Nanobody design against a Flavobacteriales SnoaL-like protein

The starting design is a 116-residue nanobody (VHH), modelled with all three CDRs and one framework residue against a SnoaL-like domain-containing protein from Flavobacteriales. Nothing here is measured: the structures and the effects on binding are a prediction model's estimates, presumably sensible ones.

Target sequence: MNLPVIILELLKAQADFDSKAYSECFSDTALVYDENEIHKGPDEIMKWNEKTNKMYQTQLEVLEFATSNTTNILTTKGTGTFEGSPIVLKYHFELKDGKINSLKITA

Starting nanobody: QVQLVESGGGLVQPGGRLRLSCAASGFTFSRRVMQWYRQSPGTERELVAAINAAGTATDYGDSVKGRFTISRDNAKTTVYLEMNSLKPEDTATYYCSAKSLFTEYWGRGTQVTVSS

Modelled complex:
Amino acid sequence: MNLPVIILELLKAQADFDSKAYSECFSDTALVYDENEIHKGPDEIMKWNEKTNKMYQTQLEVLEFATSNTTNILTTKGTGTFEGSPIVLKYHFELKDGKINSLKITA
Amino acid sequence: QVQLVESGGGLVQPGGRLRLSCAASGFTFSRRVMQWYRQSPGTERELVAAINAAGTATDYGDSVKGRFTISRDNAKTTVYLEMNSLKPEDTATYYCSAKSLFTEYWGRGTQVTVSS
């Protein structure tokens, strides 16, 4: 399974609960769509990741990676303190210039 | 049947204290993040405080940090908000919320009014 370097960096940052490193994987104009919220740019993404790390302590196990010309879908097993753990989470990435430009997380 | 029932709101003078409670039933309370939100008329709801399922980590809105404390009692399925040094700008309807990754339950709210 060959993952883009930026996705490997994101996974490492999440495993370490390092929200600064997590946010640095994103472009300056990146959007994160999570649940009913949109987080715009690295500062908002960092704050969102800090809160969710405190609340849920989510660890990800990579299950599958599928790529196309316009989208990259990472399928994970998410384990954390949330109700319904473990859960399958799909990370829908759009990459631009070696950075994440868009991320949508779905169950 | 999911229920979140807030209580403890009321009228208080600036500098005063209140303790809000939210009694929960109809779901597995001990496995959900509990949150307090507030809303004044004509504004969006804003996060006041959050506490993880185990009660070991909390997060606070910038405007209340150092003045408000969230806590939970999983045996009583109740979340609390201790509100100290209250200011007129804390006047709002306070809502209890029970959250997991993709689901969220809301209470009906309790009014807090801070006025001289």
């Amino acid at each position: 399974m060959n993952l883009p370097v930026i996705i490997l960096e994101l996974l490492k940052a999440q495993a370490d609960f390092d929200s600064k490193a997590y946010s640095e994987c994103f472009s300056d104009t990146a959007l994160v769509y999570d649940e009913n919220e949109i987080h715009k740019g690295p500062d908002e993404i960092m704050k969102w990741n800090e809160k969710t790390n405190k609340m849920y302590q989510t660890q990800l196990e990579v299950l599958e990676f599928a790529t196309s010309n316009t989208t990259n879908i990472l399928t994970t097993k998410g384990t954390g303190t949330f109700e319904g753990s473990p859960i399958v989470l799909k990370y829908h990435f759009e990459l631009k210039d070696g950075k994440i430009n868009s991320l949508k997380i779905t169950a | 049947q999911v229920q979140l029932v807030e209580s403890g709101g009321g009228l208080v003078q600036p500098g005063g204290r209140l303790r809000l409670s939210c009694a929960a039933s109809g779901f597995t309370f001990s496995r959900r993040v509990m949150q307090w939100y507030r809303q004044s008329p004509g504004t969006e709801r804003e996060l006041v405080a959050a506490i993880n399922a185990a009660g070991t980590a909390t997060d606070y809105g910038d405007s209340v940090k150092g003045r408000f404390t969230i806590s939970r009692d999983n045996a009583k399925t109740t979340v609390y908000l201790e509100m100290n040094s209250l200011k007129p700008e804390d006047t709002a309807t306070y809502y209890c919320s029970a959250k997991s990754l993709f689901t969220e339950y809301w209470g009906r709210g309790t009014q807090v009014t801070v006025s001289s």

Residues are numbered sequentially along each chain, not by an antibody scheme. One side of the interface covers a helical part of the target. There the binder's Val33, Ala50 and Asn52 surround target Met55, with Val33 also reaching Tyr56. Binder Gln35 hydrogen bonds to target Lys51, against which Leu47 and Asp59 also rest, while target Lys54 lies against binder Ala57 and forms a salt bridge with Asp59.

On the other side, the target's loop residue Glu83 meets binder Arg31, Arg32 and Ser100. From CDR3, Lys99 pairs with target Glu35, Leu101 sits against target Tyr56 and Phe82, and Phe102 covers a patch made of target Glu35, Ile87, Leu89, Thr106 and Ala107. Each trial mutates the binder and is compared with the parent, meaning the best design up to that point.

1. R31F/L47R changes CDR1 Arg31, which lies against target Glu83, and framework Leu47, which lies against target Lys51. The variant comes out behind in the prediction, and the model cannot place it reliably. Removing a positive charge beside a glutamate and adding one beside a lysine could both be unfavorable, but this trial does not separate them.

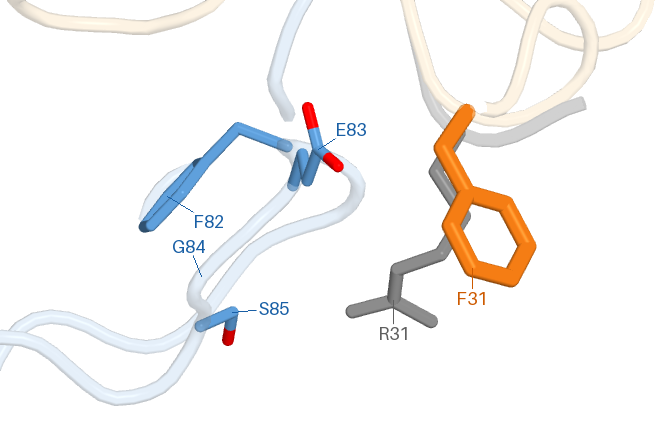
R31F near target Phe82, Glu83, Gly84 and Ser85, with the old side chain in gray, the new one in orange and target residues in blue. The close-ups each come from a single predicted structure, whose polar contacts are dashed; the discussion ignores those that don't recur across predictions.

2. R31Y replaces the same arginine next to target Glu83, this time alone. The modelled interface deteriorates sharply. No dependable arrangement of the two proteins emerges, possibly because a neutral, rigid ring suits this acidic spot less well than a flexible, positively charged chain.

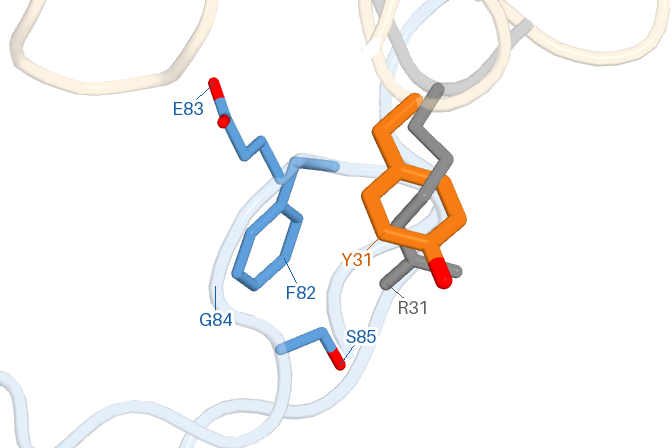
R31Y beside the target segment from Phe82 to Ser85.

3. S100L puts leucine in place of CDR3 Ser100, which hydrogen bonds to the backbone of target Glu83. This design falls far behind the parent in the prediction, and its position on the target is uncertain. Leucine's side chain cannot make that hydrogen bond, and its bulk may crowd the target loop.

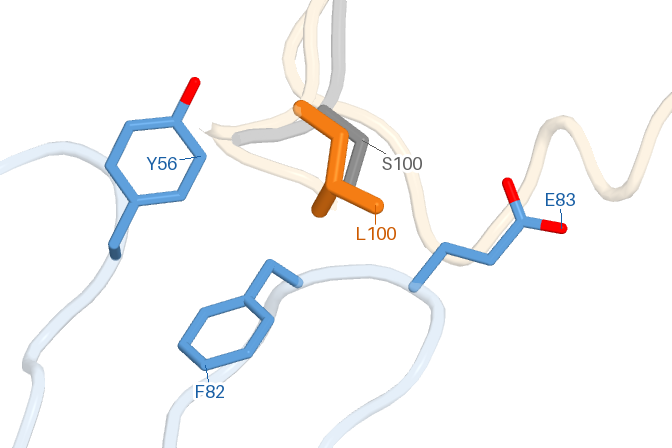
S100L with target Tyr56, Phe82 and Glu83.

4. R31K exchanges the arginine resting on target Glu83 for lysine. It comes out far ahead in the prediction and becomes the parent. Lys31 rests on Glu83 just as arginine does, so the contacts do not explain the gain. One possibility is that lysine keeps the useful charge while its smaller tip fits more easily than a guanidinium group or an aromatic ring.

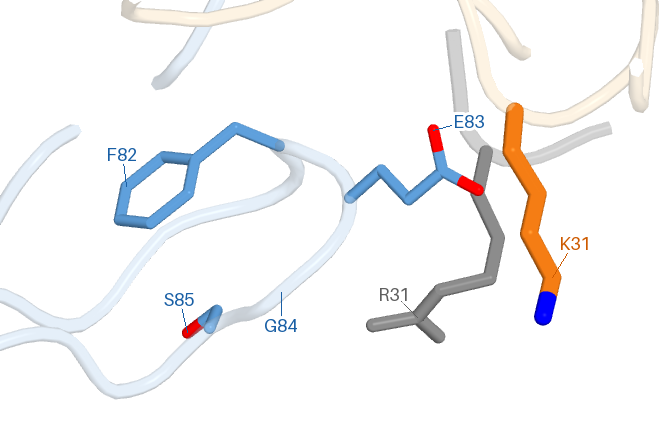
R31K alongside target Phe82, Glu83, Gly84 and Ser85.

5. K31R/K99I restores arginine beside target Glu83 and replaces CDR3 Lys99, the salt-bridge partner of target Glu35. The prediction puts the pair far behind, with no trustworthy placement. Isoleucine cannot form the salt bridge, but reverting position 31 already gives up a large gain, so the cost of K99I itself is unknown.

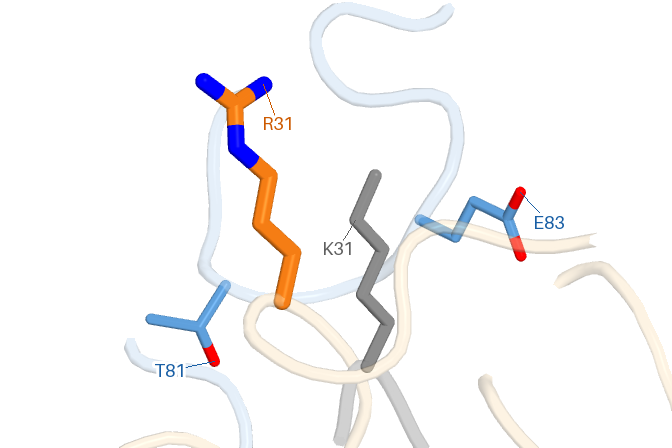
K31R with target Thr81 and Glu83.

6. I51F enlarges CDR2 Ile51, which only grazes target Met55. The result is a large deterioration of the modelled interface, and the complex is no longer well defined. So slight a contact hardly accounts for this. The position usually points into a nanobody's own core, where a ring might displace the neighbors that meet Met55.

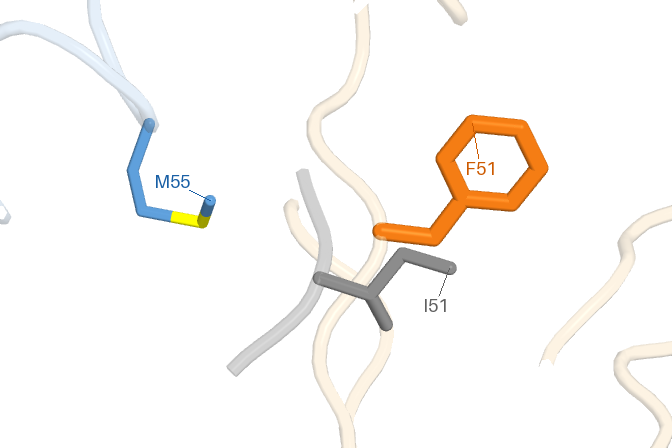
I51F and target Met55.

7. T28S/A50G removes a methyl group from each of two residues: Thr28, at the fringe of target Glu83, and Ala50, which sits against target Met55. The variant lands far behind in the prediction and finds no settled position. Glycine may leave a gap beside the methionine or loosen CDR2, although the change at Thr28 could contribute too.

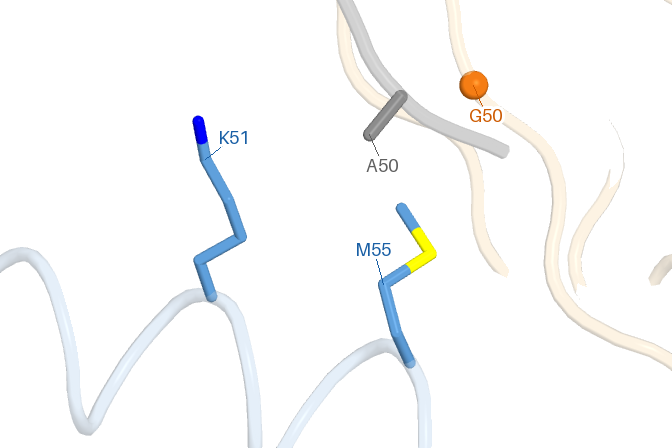
A50G near target Lys51 and Met55.

8. F102H alters the CDR3 ring that covers target Glu35, Ile87, Leu89, Thr106 and Ala107. The modelled interface deteriorates. His102 keeps only a glancing contact with Glu35, and a new hydrogen bond between the backbones of binder Lys31 and target Glu83 does not make up the difference. The smaller, more polar ring is probably a poorer match for this largely nonpolar patch.

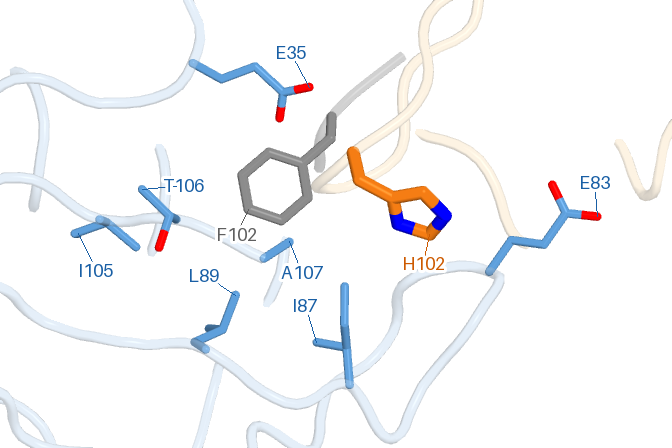
F102H among target Glu35, Ile87, Leu89, Ile105, Thr106 and Ala107.

9. F102P substitutes proline for the same phenylalanine, on the target patch around Ile87 and Leu89. In the prediction it trails the parent by a wide margin, and no reliable contacts can be read. Proline offers much less surface and restricts the backbone, so it may both uncover the patch and reshape CDR3.

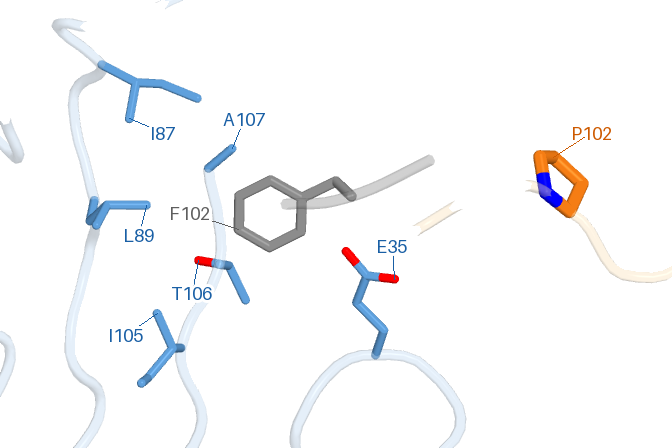
F102P laid onto the parent's pose, with target Glu35, Ile87, Leu89 and Ile105 to Ala107.

10. L101S changes CDR3 Leu101, which nestles against target Tyr56 and Phe82. The modelled interface deteriorates greatly, leaving the binder's placement in doubt. A small polar serine presumably cannot replace leucine's hydrophobic contact with two aromatic residues.

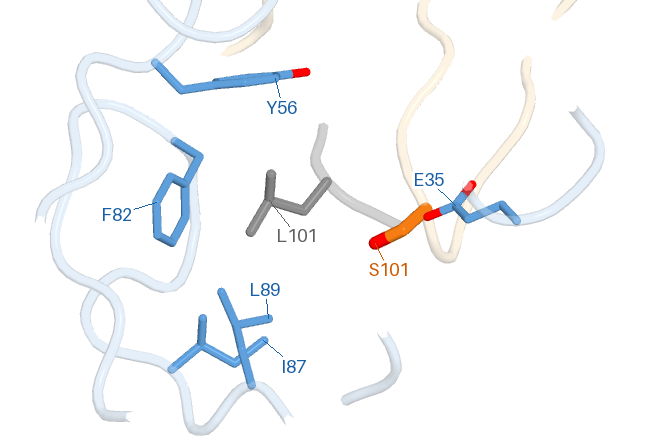
L101S superimposed on the parent's pose, with target Glu35, Tyr56, Phe82, Ile87 and Leu89.

11. N52M replaces CDR2 Asn52, which touches target Met55. It comes out far behind in the prediction, without a clear binding geometry. Pairing two methionines is chemically plausible, but the longer chain may not fit here, or the asparagine's amide may help hold the CDR2 turn in shape.

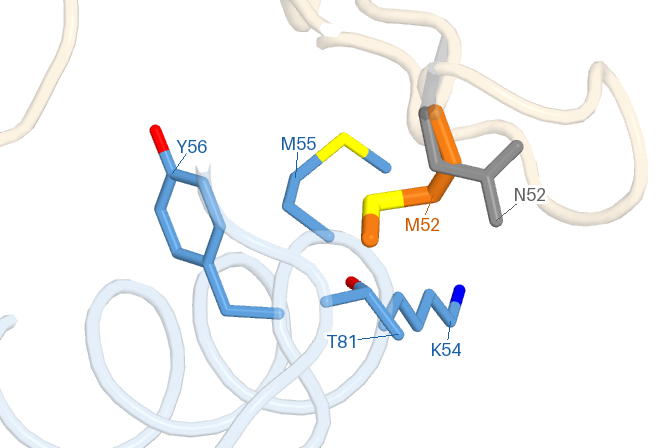
N52M laid onto the parent's pose, near target Lys54, Met55, Tyr56 and Thr81.

12. N52K/F102T changes both Asn52, beside target Met55, and Phe102, on the target's Ile87 and Leu89 patch. A large deterioration follows in the model, which cannot position the variant with confidence. Lysine would add positive charge near target Lys54, and threonine would cover little of the patch. Either could be responsible.

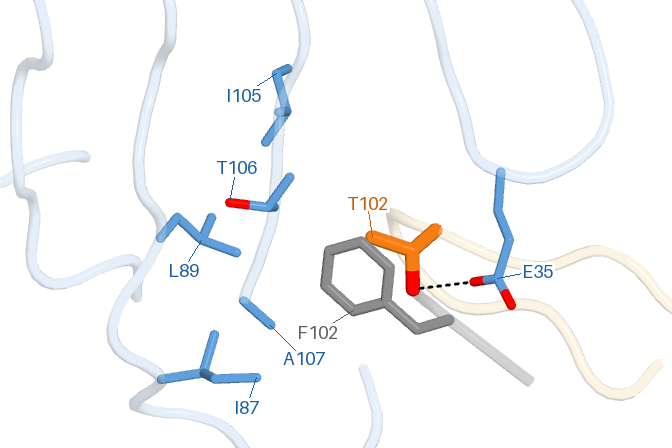
F102T with target Glu35, Ile87, Leu89 and Ile105 to Ala107.

13. F102N/T103R mutates Phe102, over that same patch, and its neighbor Thr103, which has no consistent contact with the target. The parent stays far ahead in the prediction, and the variant has no well-defined fit. Loss of the hydrophobic ring is a likely cause given trials 8 and 9, though an effect of the arginine cannot be excluded.

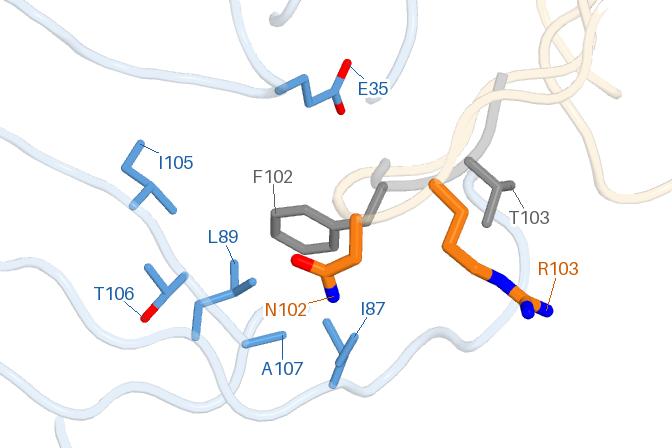
F102N/T103R beside target Glu35, Ile87, Leu89, Ile105, Thr106 and Ala107.

14. N52L/L101S alters Asn52, next to target Met55, and Leu101, next to target Tyr56 and Phe82. The modelled interface deteriorates severely, and the binder's orientation is unresolved. L101S alone is enough for a loss of this kind, so the trial says little about leucine at position 52 except that it does not rescue the design.

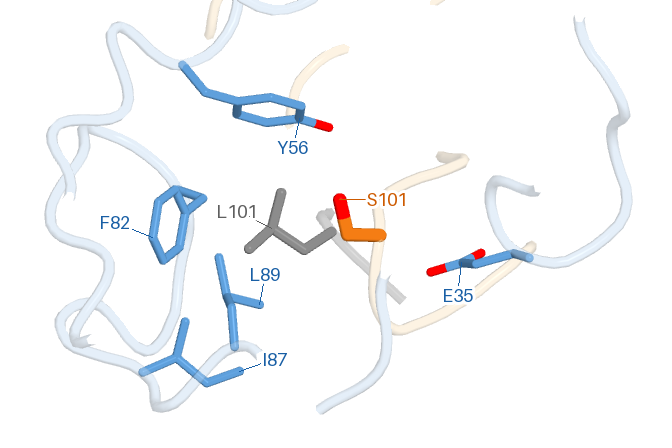
L101S overlaid on the parent's pose, showing target Glu35, Tyr56, Phe82, Ile87 and Leu89.

15. S100T/F102I changes Ser100, hydrogen bonded to the backbone of target Glu83, and Phe102, which spans the target patch from Glu35 to Ala107. This combination comes out far behind in the prediction. Thr100 makes a backbone hydrogen bond to target Tyr56 in place of the bond to Glu83, and Ile102 reaches only target Ile87 and Ala107. Binder Leu101 gains contact with target Leu89, while binder Lys99 ends up near the like-charged target Lys51. Together these suggest that CDR3 shifts unfavorably, even though each mutation preserves the residue's general chemistry.

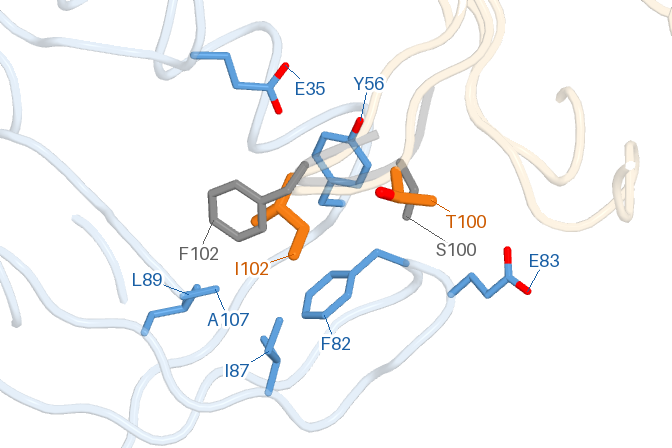
S100T/F102I with target Glu35, Tyr56, Phe82, Glu83, Ile87, Leu89 and Ala107.

16. I51V/F102H shortens Ile51, in marginal contact with target Met55, and puts histidine where Phe102 covers the nonpolar patch. The modelled interface deteriorates by a large margin. Val51 still only brushes Met55, and His102 lies against target Glu35 and Ala107, with a backbone hydrogen bond to Glu35. Elsewhere, binder Asp59 loses its contact with target Lys51, and binder Asp62 loses a salt bridge with target Lys47. The setback exceeds that of F102H alone, which suggests that valine adds a cost, perhaps by changing how CDR2 meets the helical surface.

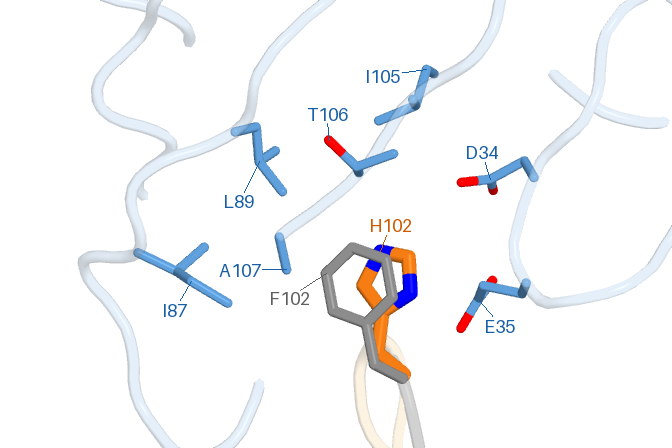
F102H near target Asp34, Glu35, Ile87, Leu89 and Ile105 to Ala107.

17. R32W/S100N replaces two partners of target Glu83: Arg32, which forms a salt bridge with it, and Ser100, which hydrogen bonds to its backbone. The modelled interface improves greatly, and both mutations are kept. Trp32 hydrogen bonds to Glu83, Asn100 preserves the bond to its backbone, and both also press against it. Binder Thr28 gains a hydrogen bond to Glu83, and binder Thr58 and Leu101 gain backbone hydrogen bonds to target Lys54 and Tyr56 respectively, while Phe102 gives up its contact with target Ile87. Enclosing the glutamate with hydrogen-bond donors may outweigh the lost salt bridge, but neither mutation can be credited alone.

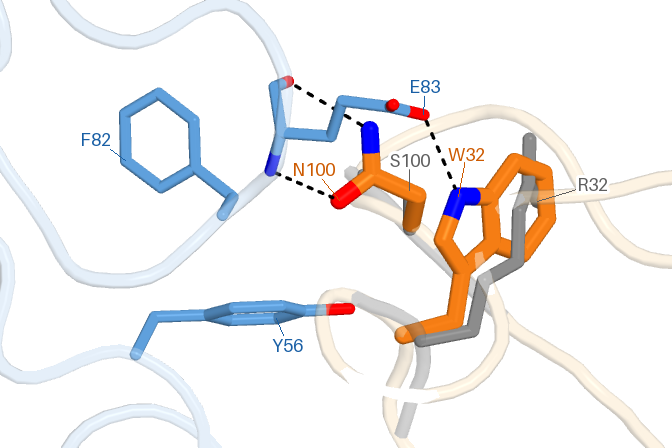
R32W/S100N with target Tyr56, Phe82 and Glu83.

The best design overall is that of trial 17. It carries R31K/R32W/S100N, comes out far ahead of the starting nanobody in the prediction, and has a confidently modelled interface.

Final nanobody: QVQLVESGGGLVQPGGRLRLSCAASGFTFSKWVMQWYRQSPGTERELVAAINAAGTATDYGDSVKGRFTISRDNAKTTVYLEMNSLKPEDTATYYCSAKNLFTEYWGRGTQVTVSS

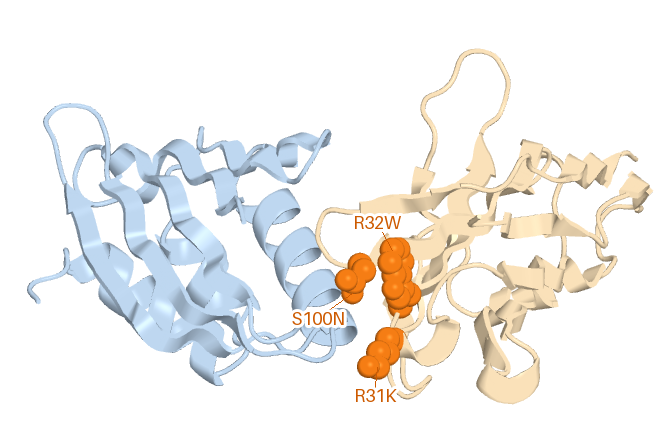
The whole final complex, with the target in pale blue, the binder in pale orange and the side chains that differ from the start as orange spheres.

Against this target, the predictions favor a binder that closely surrounds Glu83, where both gains arise. The preferred set is lysine at binder position 31 with tryptophan at 32 and asparagine at 100, the last two tested only as a pair, supported by a hydrogen bond from Thr28. They also favor large hydrophobic side chains in CDR3: in the final model, Leu101 lies against target Tyr56, Phe82 and Ile87, and Phe102 against target Leu89, Ile105, Thr106 and Ala107. On the helical side, the favored design keeps compact Val33, Ala50 and Asn52 around target Met55, and meets target Lys51 and Lys54 with polar Gln35, acidic Asp59, nonpolar Leu47 and Ala57, and a backbone hydrogen bond involving Thr58.

The single mutations argue against tyrosine at binder position 31, phenylalanine at 51, methionine at 52, leucine at 100, serine at 101, and histidine or proline at 102. Paired mutations give weaker grounds for avoiding glycine at 50, other small residues at 102 and added positive charge near the target's lysines. The predictions also favor leaving Ile51 alone, although it hardly contacts the target.